# Mutating a minibinder against a DUF1840 protein

The target was a DUF1840 domain-containing protein from Comamonadaceae.

Target sequence: MLYKFKSKVASDVIMLEPNGRQILALWGRTGEESLRKGILLAADMPVAISALEEAIAKEEAQRAQAALEAQEKGEDTTPTGVSLRQRATPLLDMARRSMAAGKDITWGV

Starting binder: DLEEAFEEAEEFLEEFMKDFKEEFEEFMKSFDKDKGLIVFLSFNIEGEEVEFIMEFYKNDDGFDYDSVYEKIRKKAKKLVKLAIKLKKK

Modelled complex:
């Protein structure tokens, strides 16, 4: 039900399973056991950070294109829902702090 | 009808918060108070996605299980009522 991400050097982050699965999939965790619990090693933080940043940039580009197309049609361009940047920012902070301190991120433990 | 929609949403929210409460209580037993806590919740009610982020820091008044849980519950209840009101007249 809840994903609980922990690092010794950052605030704990709690997410519902759909949002937690989204983040873990970006980190290459798609198996049931690795989704239920796991570890992201400090050595792997650069790759994990890049994965989140790339996904955020992709969504922002998609939203920008959709807004441009809506504006050209005279439609509402107000963004709806929570962006991936907003959802991922707490874990970006955790990963950056963990990388700087040489600490791991864990979930499910 | 608006009253009926609120009643259905309250039942959904009660079940959601019950499941959340059980896992959150277990988490708080081992929680390090020297660290902060960030809670991101997202759920769907009547086709509306309700999402929010709350941040709690060790120096906040009422940084304990009961206080944090009640703040989360109040926020979720407020947002659920708003979402239903905006969807209905």
């Amino acid at each position: 039900m809840l994903y609980k991400f922990k690092s010794k050097v950052a605030s704990d982050v709690i997410m519902l399973e759909p949002n937690g699965r989204q983040i873990l999939a970006l980190w290459g965790r798609t198996g049931e056991e690795s989704l239920r619990k796991g570890i992201l090693l400090a050595a792997d933080m650069p790759v994990a950070i890049s994965a989140l940043e790339e996904a955020i940039a992709k969504e922002e580009a998609q939203r920008a294109q959709a807004a441009l197309e809506a504006q050209e049609k005279g439609e509402d361009t107000t963004p709806t829902g929570v962006s991936l940047r907003q959802r991922a920012t707490p874990l970006l902070d955790m990963a950056r702090r963990s990388m700087a301190a040489g600490k791991d991120i864990t979930w499910g433990v | 009808d608006l009253e009926e929609a609120f009643e259905e949403a309250e039942e959904f929210l009660e079940e959601f918060m019950k499941d959340f409460k059980e896992e959150f209580e277990e988490f708080m037993k081992s929680f390090d108070k020297d660290k902060g806590l960030i809670v991101f919740l997202s759920f769907n009610i009547e086709g509306e996605e309700v999402e929010f982020i709350m941040e709690f820091y060790k120096n906040d008044d009422g940084f304990d299980y009961d206080s944090v849980y009640e703040k989360i519950r109040k926020k979720a209840k407020k947002l659920v009522k708003l979402a239903i009101k905006l969807k209905k007249k």

All structures and effects on binding here were computed, not measured.

## E23→A, F31→M, L37→V, V39→I

These changes were predicted to hurt binding. Binder E23 had contacted target M1 and L2, while F31, L37 and V39 lay against target D12 or I14. The mutant could not be placed reliably, so no single cause stood out.

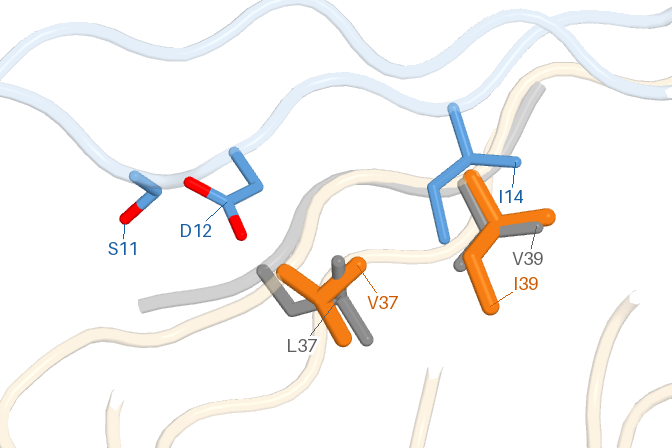
L37→V and V39→I near target S11, D12 and I14, with old side chains gray, new ones orange and target residues blue. Only one of the repeated predictions is pictured each time, with dashes for its possible hydrogen bonds; the text goes by what most predictions agree on, which may be fewer bonds.

## I38→T, V50→I, E51→G

Carrying these mutations, the binder was predicted to bind far more strongly than the starting design, and it became the current lead. T38 kept the backbone hydrogen bonds pairing the binder's first strand with target D12 and I14, and still touched V13 and P90. G51 gave up a salt bridge to target R87, and I50 only grazed V82. Elsewhere, binder K35 and S42 gained hydrogen bonds to target A10 and N19. Smaller side chains may have let the strands settle better, but no mutation was tested alone.

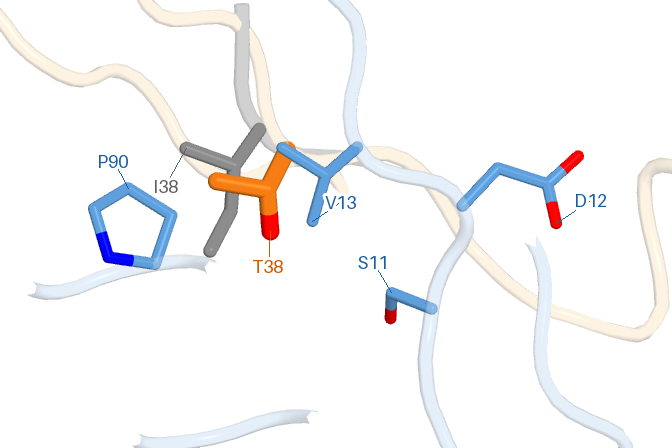
I38→T beside target S11, D12, V13 and P90.

## F24→N, K35→E, F40→W

Against this target, the set was computed to be highly unfavorable, and it yielded no dependable pose. Binder F24 had covered target I14, K35 had hydrogen-bonded to the S7 and A10 backbone, and F40 had nestled among M15, N19, V82 and R87. Lost hydrophobic contact, repulsion from target D12 and crowding were all plausible.

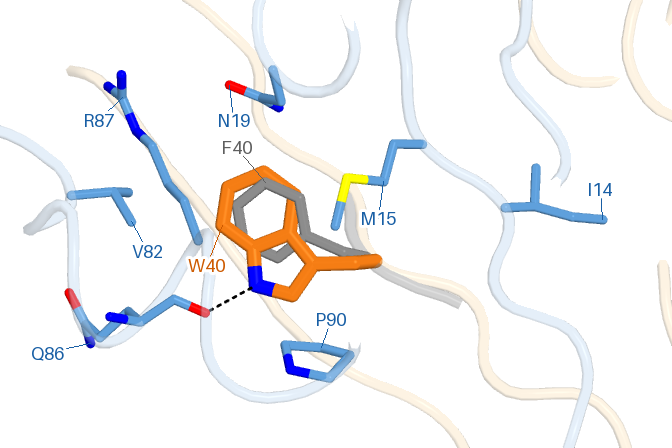
F40→W among target I14, M15, N19, V82, Q86, R87 and P90.

## F31→H, G36→H, F40→Q

This mutant showed much poorer predicted binding, and its placement was uncertain. Binder F31 had rested on target D12, and G36 had paired with that residue's backbone. A histidine may not have fitted where glycine was, though F40's ring was lost too.

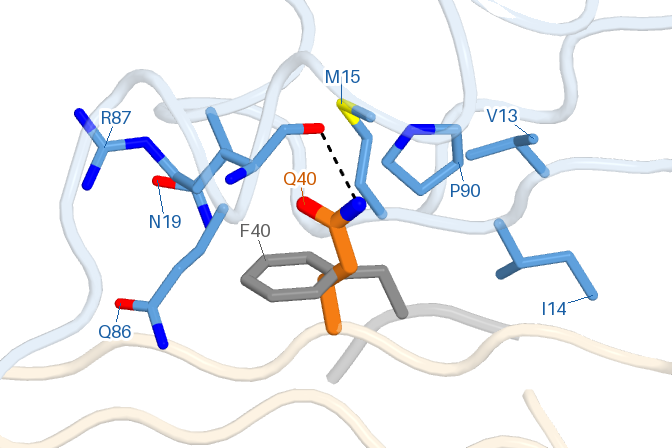
F40→Q with target V13, I14, M15, N19, Q86, R87 and P90.

## F40→Q

Alone, this change hurt modelled binding. Q40 kept the backbone bond to target I14 and hydrogen-bonded to N19, but lost the ring's packing against M15, V82 and R87. The polar contact apparently did not repay that loss.

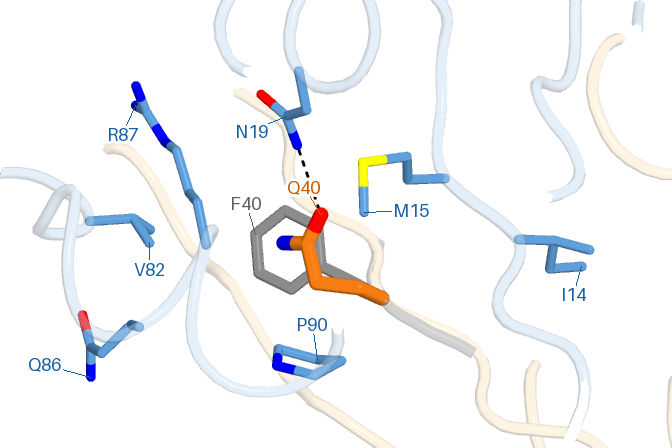
F40→Q facing target I14, M15, N19, V82, Q86, R87 and P90.

## K35→N, F40→L, L41→Y

With these mutations, the binder was expected to be far weaker than the current lead. They shortened the side chain reaching target S7 and A10, removed the ring beside M15 and put a larger one where binder L41 met L16. Without a credible pose, their effects could not be separated.

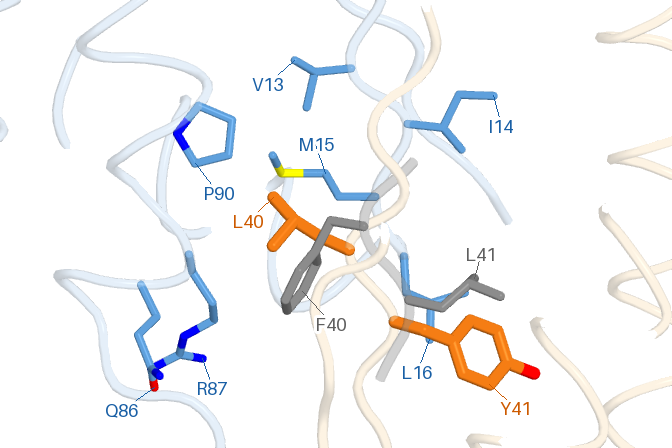
F40→L and L41→Y near target V13, I14, M15, L16, Q86, R87 and P90.

## K35→R, L41→V, S42→P

This combination was computed to be strongly unfavorable, and its binding geometry was unresolved. Arginine kept the charge at binder position 35, but valine offered less reach toward target L16. Proline removed the hydroxyl available to target N19 and, lacking a backbone NH, may have disrupted the binder's strand.

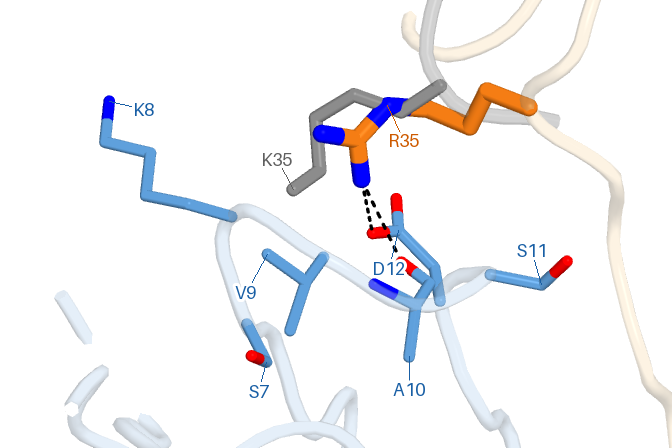
K35→R along target S7, K8, V9, A10, S11 and D12.

## L41→I

The L41→I mutant showed poorer predicted binding. Leucine had sat against target L16, whereas isoleucine hardly reached it, and binder T38 lost contact with target V13. As the two side chains are isomers, shape probably mattered more than hydrophobicity.

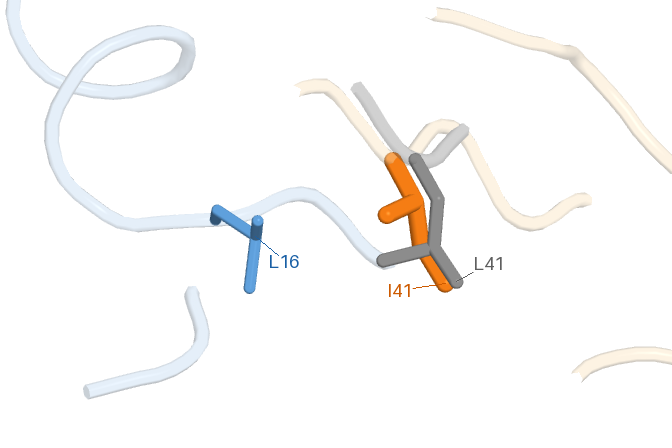
L41→I next to target L16.

## F27→R, F40→Q, I53→T, D64→T

Together, these changes were about neutral for predicted binding, so the current lead stayed. R27 lost the ring's contacts with target L2, K4 and I14, and T53 eased away from P90. This time Q40 touched target M15 and R87 and hydrogen-bonded to the Q86 and R87 backbone. The binder's first helix also shifted, with F12 replacing F16 on target L16. The cost of F40→Q evidently depended on its surroundings or was offset.

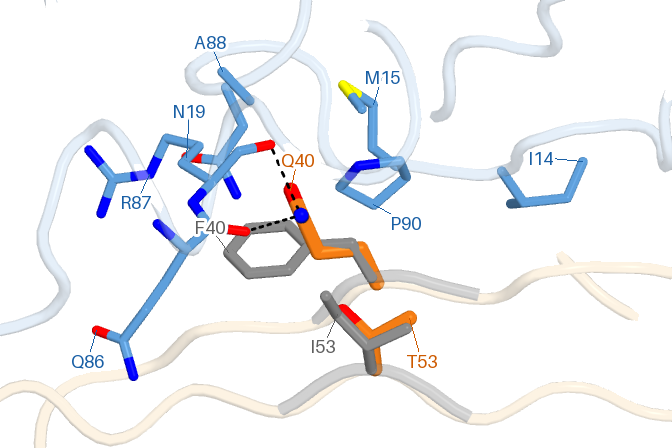
F40→Q and I53→T near target I14, M15, N19, Q86, R87, A88 and P90.

## E26→D, I53→T, D64→T, L86→R

Carrying this set, the binder was predicted to be far stronger and became the current lead. Binder E26 had made no lasting contact, but D26 formed salt bridges with target K4 and K6. T53 only brushed target Q86 and P90, and binder T64 and R86 stayed off the interface. The helix shifted, bringing binder F12 onto target L16, F16 onto L2 and D19 to M1. A similar shift had accompanied the preceding neutral result, so the salt bridges were an appealing but unproven explanation.

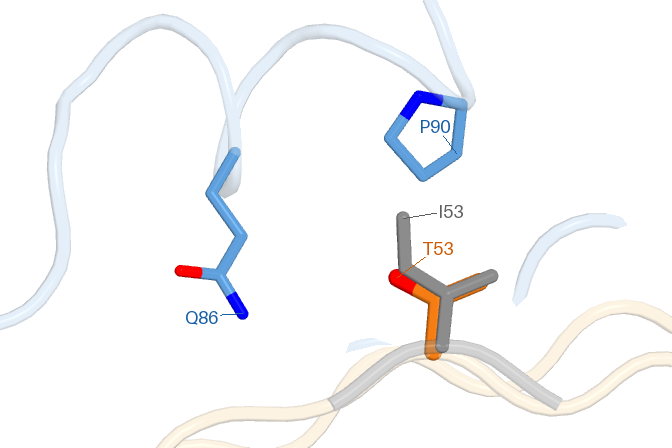
I53→T beside target Q86 and P90.

## D26→Q, F27→Y, F52→W

The modelled effect of these mutations was unfavorable. Q26 traded the salt bridges for a hydrogen bond to target K4, Y27 lost contact with D12, and W52 lost a faint touch on Q86. Removing the charge near the target's lysines may have contributed.

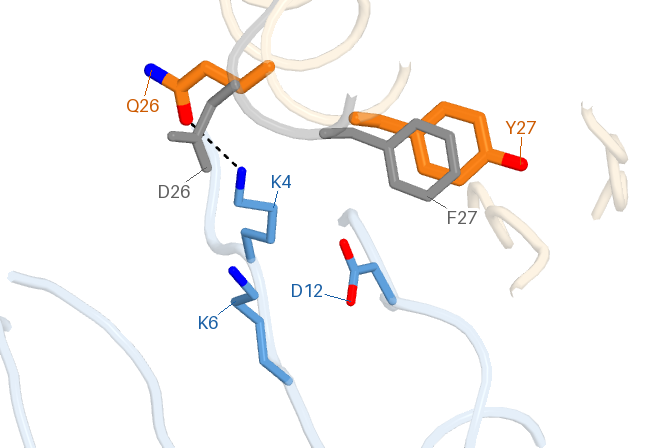
D26→Q and F27→Y near target K4, K6 and D12.

## D19→L

This mutant showed essentially unchanged predicted binding and was not kept. Binder L19 still lay against target L2 but lost the hydrogen bond to M1's backbone, and binder D26 lost its bridge to K6. Neither bond seemed essential.

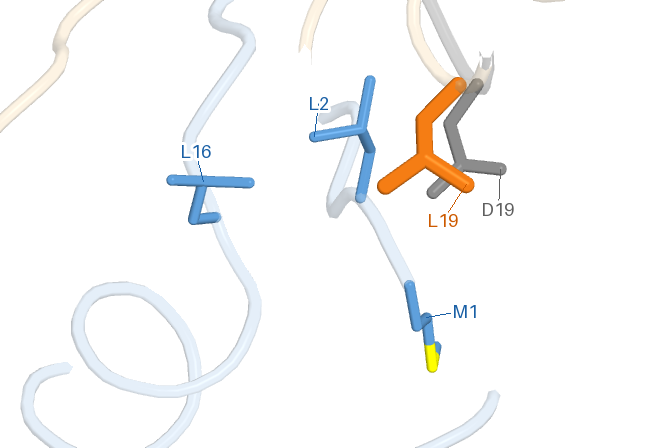
D19→L with target M1, L2 and L16.

## L37→E

This change hurt predicted binding badly. Binder L37 had lain across target D12 and I14. Glutamate gained a salt bridge to target K4, but left I14 and brought negative charge close to D12, while the binder's helix slid back toward its earlier contacts. Repulsion and lost hydrophobic cover probably outweighed the new bridge.

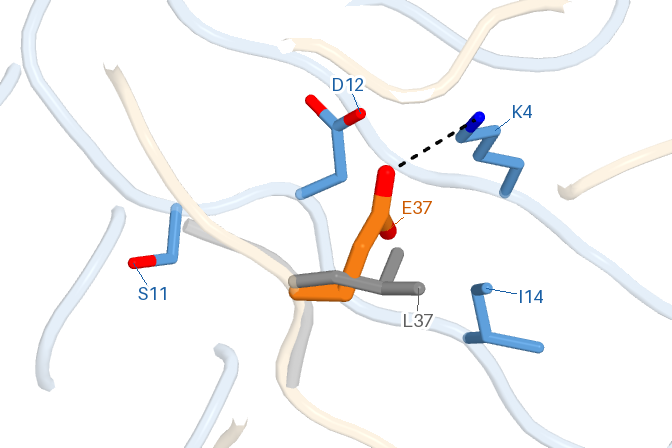
L37→E among target K4, S11, D12 and I14.

## D26→L, V39→F, F40→Y, G51→E

With these mutations, the binder was expected to be much weaker than the current lead, and no trustworthy pose emerged. L26 could not form salt bridges with the target's lysines, while F39 and Y40 enlarged the strand beside target I14 and M15. Restoring E51 added bulk where glycine's backbone had bonded to target Q86. Any of these could have contributed.

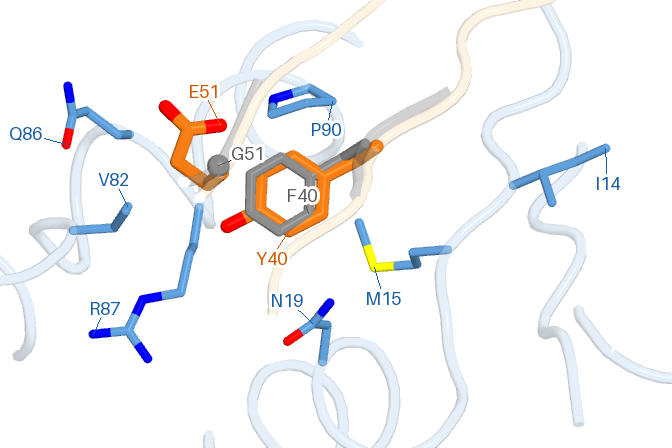
F40→Y and G51→E near target I14, M15, N19, V82, Q86, R87 and P90.

## F20→W, L41→I, F52→L, T53→L

This group was computed to be unfavorable. Binder F20 had touched target I14, but W20 lay on L2 and L16, and binder F12 lost L16. I41 kept its contact with L16, while L52 and L53 offered the target little. Since L41→I had already scored poorly alone, tryptophan could not be singled out.

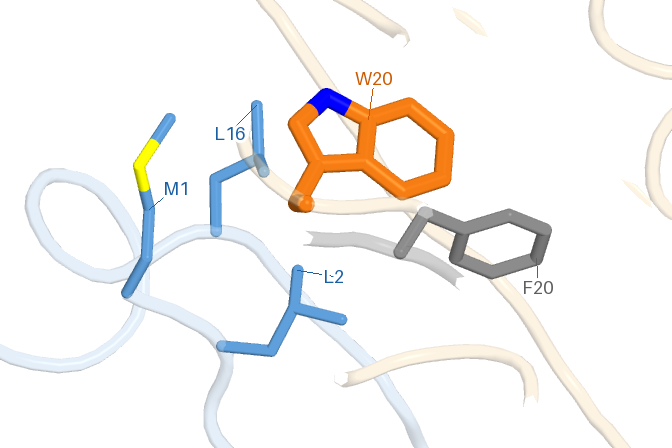
F20→W near target M1, L2 and L16, with the old binder laid onto the new pose.

## V39→I

The V39→I mutant showed better predicted binding and became the current lead. Like valine, isoleucine only skimmed target I14, and binder E23 and F27 each lost a contact, so the contacts did not explain the gain. The mutation had also been in the first, weaker mutant, a reminder that a group's result can mislead about its members.

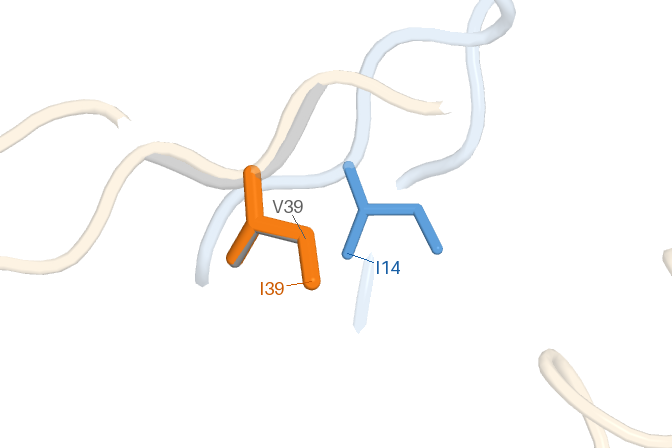
V39→I beside target I14.

## The resulting design

The best design carried E26→D, I38→T, V39→I, V50→I, E51→G, I53→T, D64→T and L86→R. It was predicted to bind far better than the start, with a confidently modelled interface.

Final sequence: DLEEAFEEAEEFLEEFMKDFKEEFEDFMKSFDKDKGLTIFLSFNIEGEEIGFTMEFYKNDDGFTYDSVYEKIRKKAKKLVKLAIKRKKK

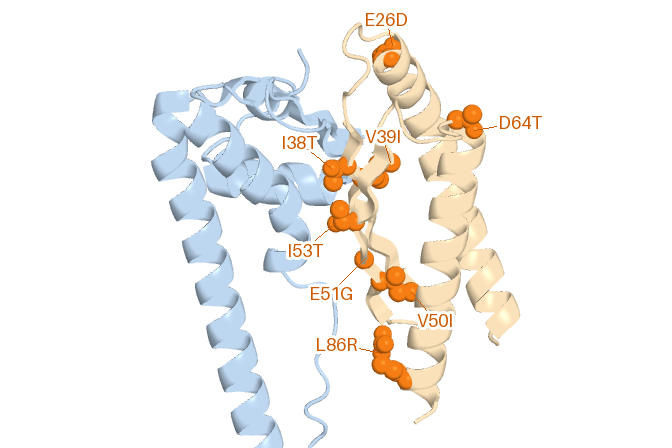
The final complex, with the target pale blue, the binder pale orange and side chains that differ from the start as orange spheres.

## What the predictions favor

The predictions favored a binder strand paired with target D12 and I14 through the backbone of G36, T38 and F40. Along it, they preferred hydrophobic L37 over target I14, isoleucine at 39, phenylalanine at 40 against M15, V82 and R87, and leucine at 41 against L16. Helix residues F12, F16 and F20 covered target L16, L2 and I14.

Around that core, binder K35 paired with target D12, E23 with K4 and E49 with R87. Small residues at 38, 51 and 53 and aspartate at 26 were favored only within groups, and D26's salt bridges did not persist in the final model. Position 19 accepted aspartate or leucine.

The clearest things to avoid were an acid at 37, isoleucine at 41 and, without other changes, glutamine at 40. Proline or extra bulk in the pairing strand also looked risky, though mostly on the evidence of combined mutations.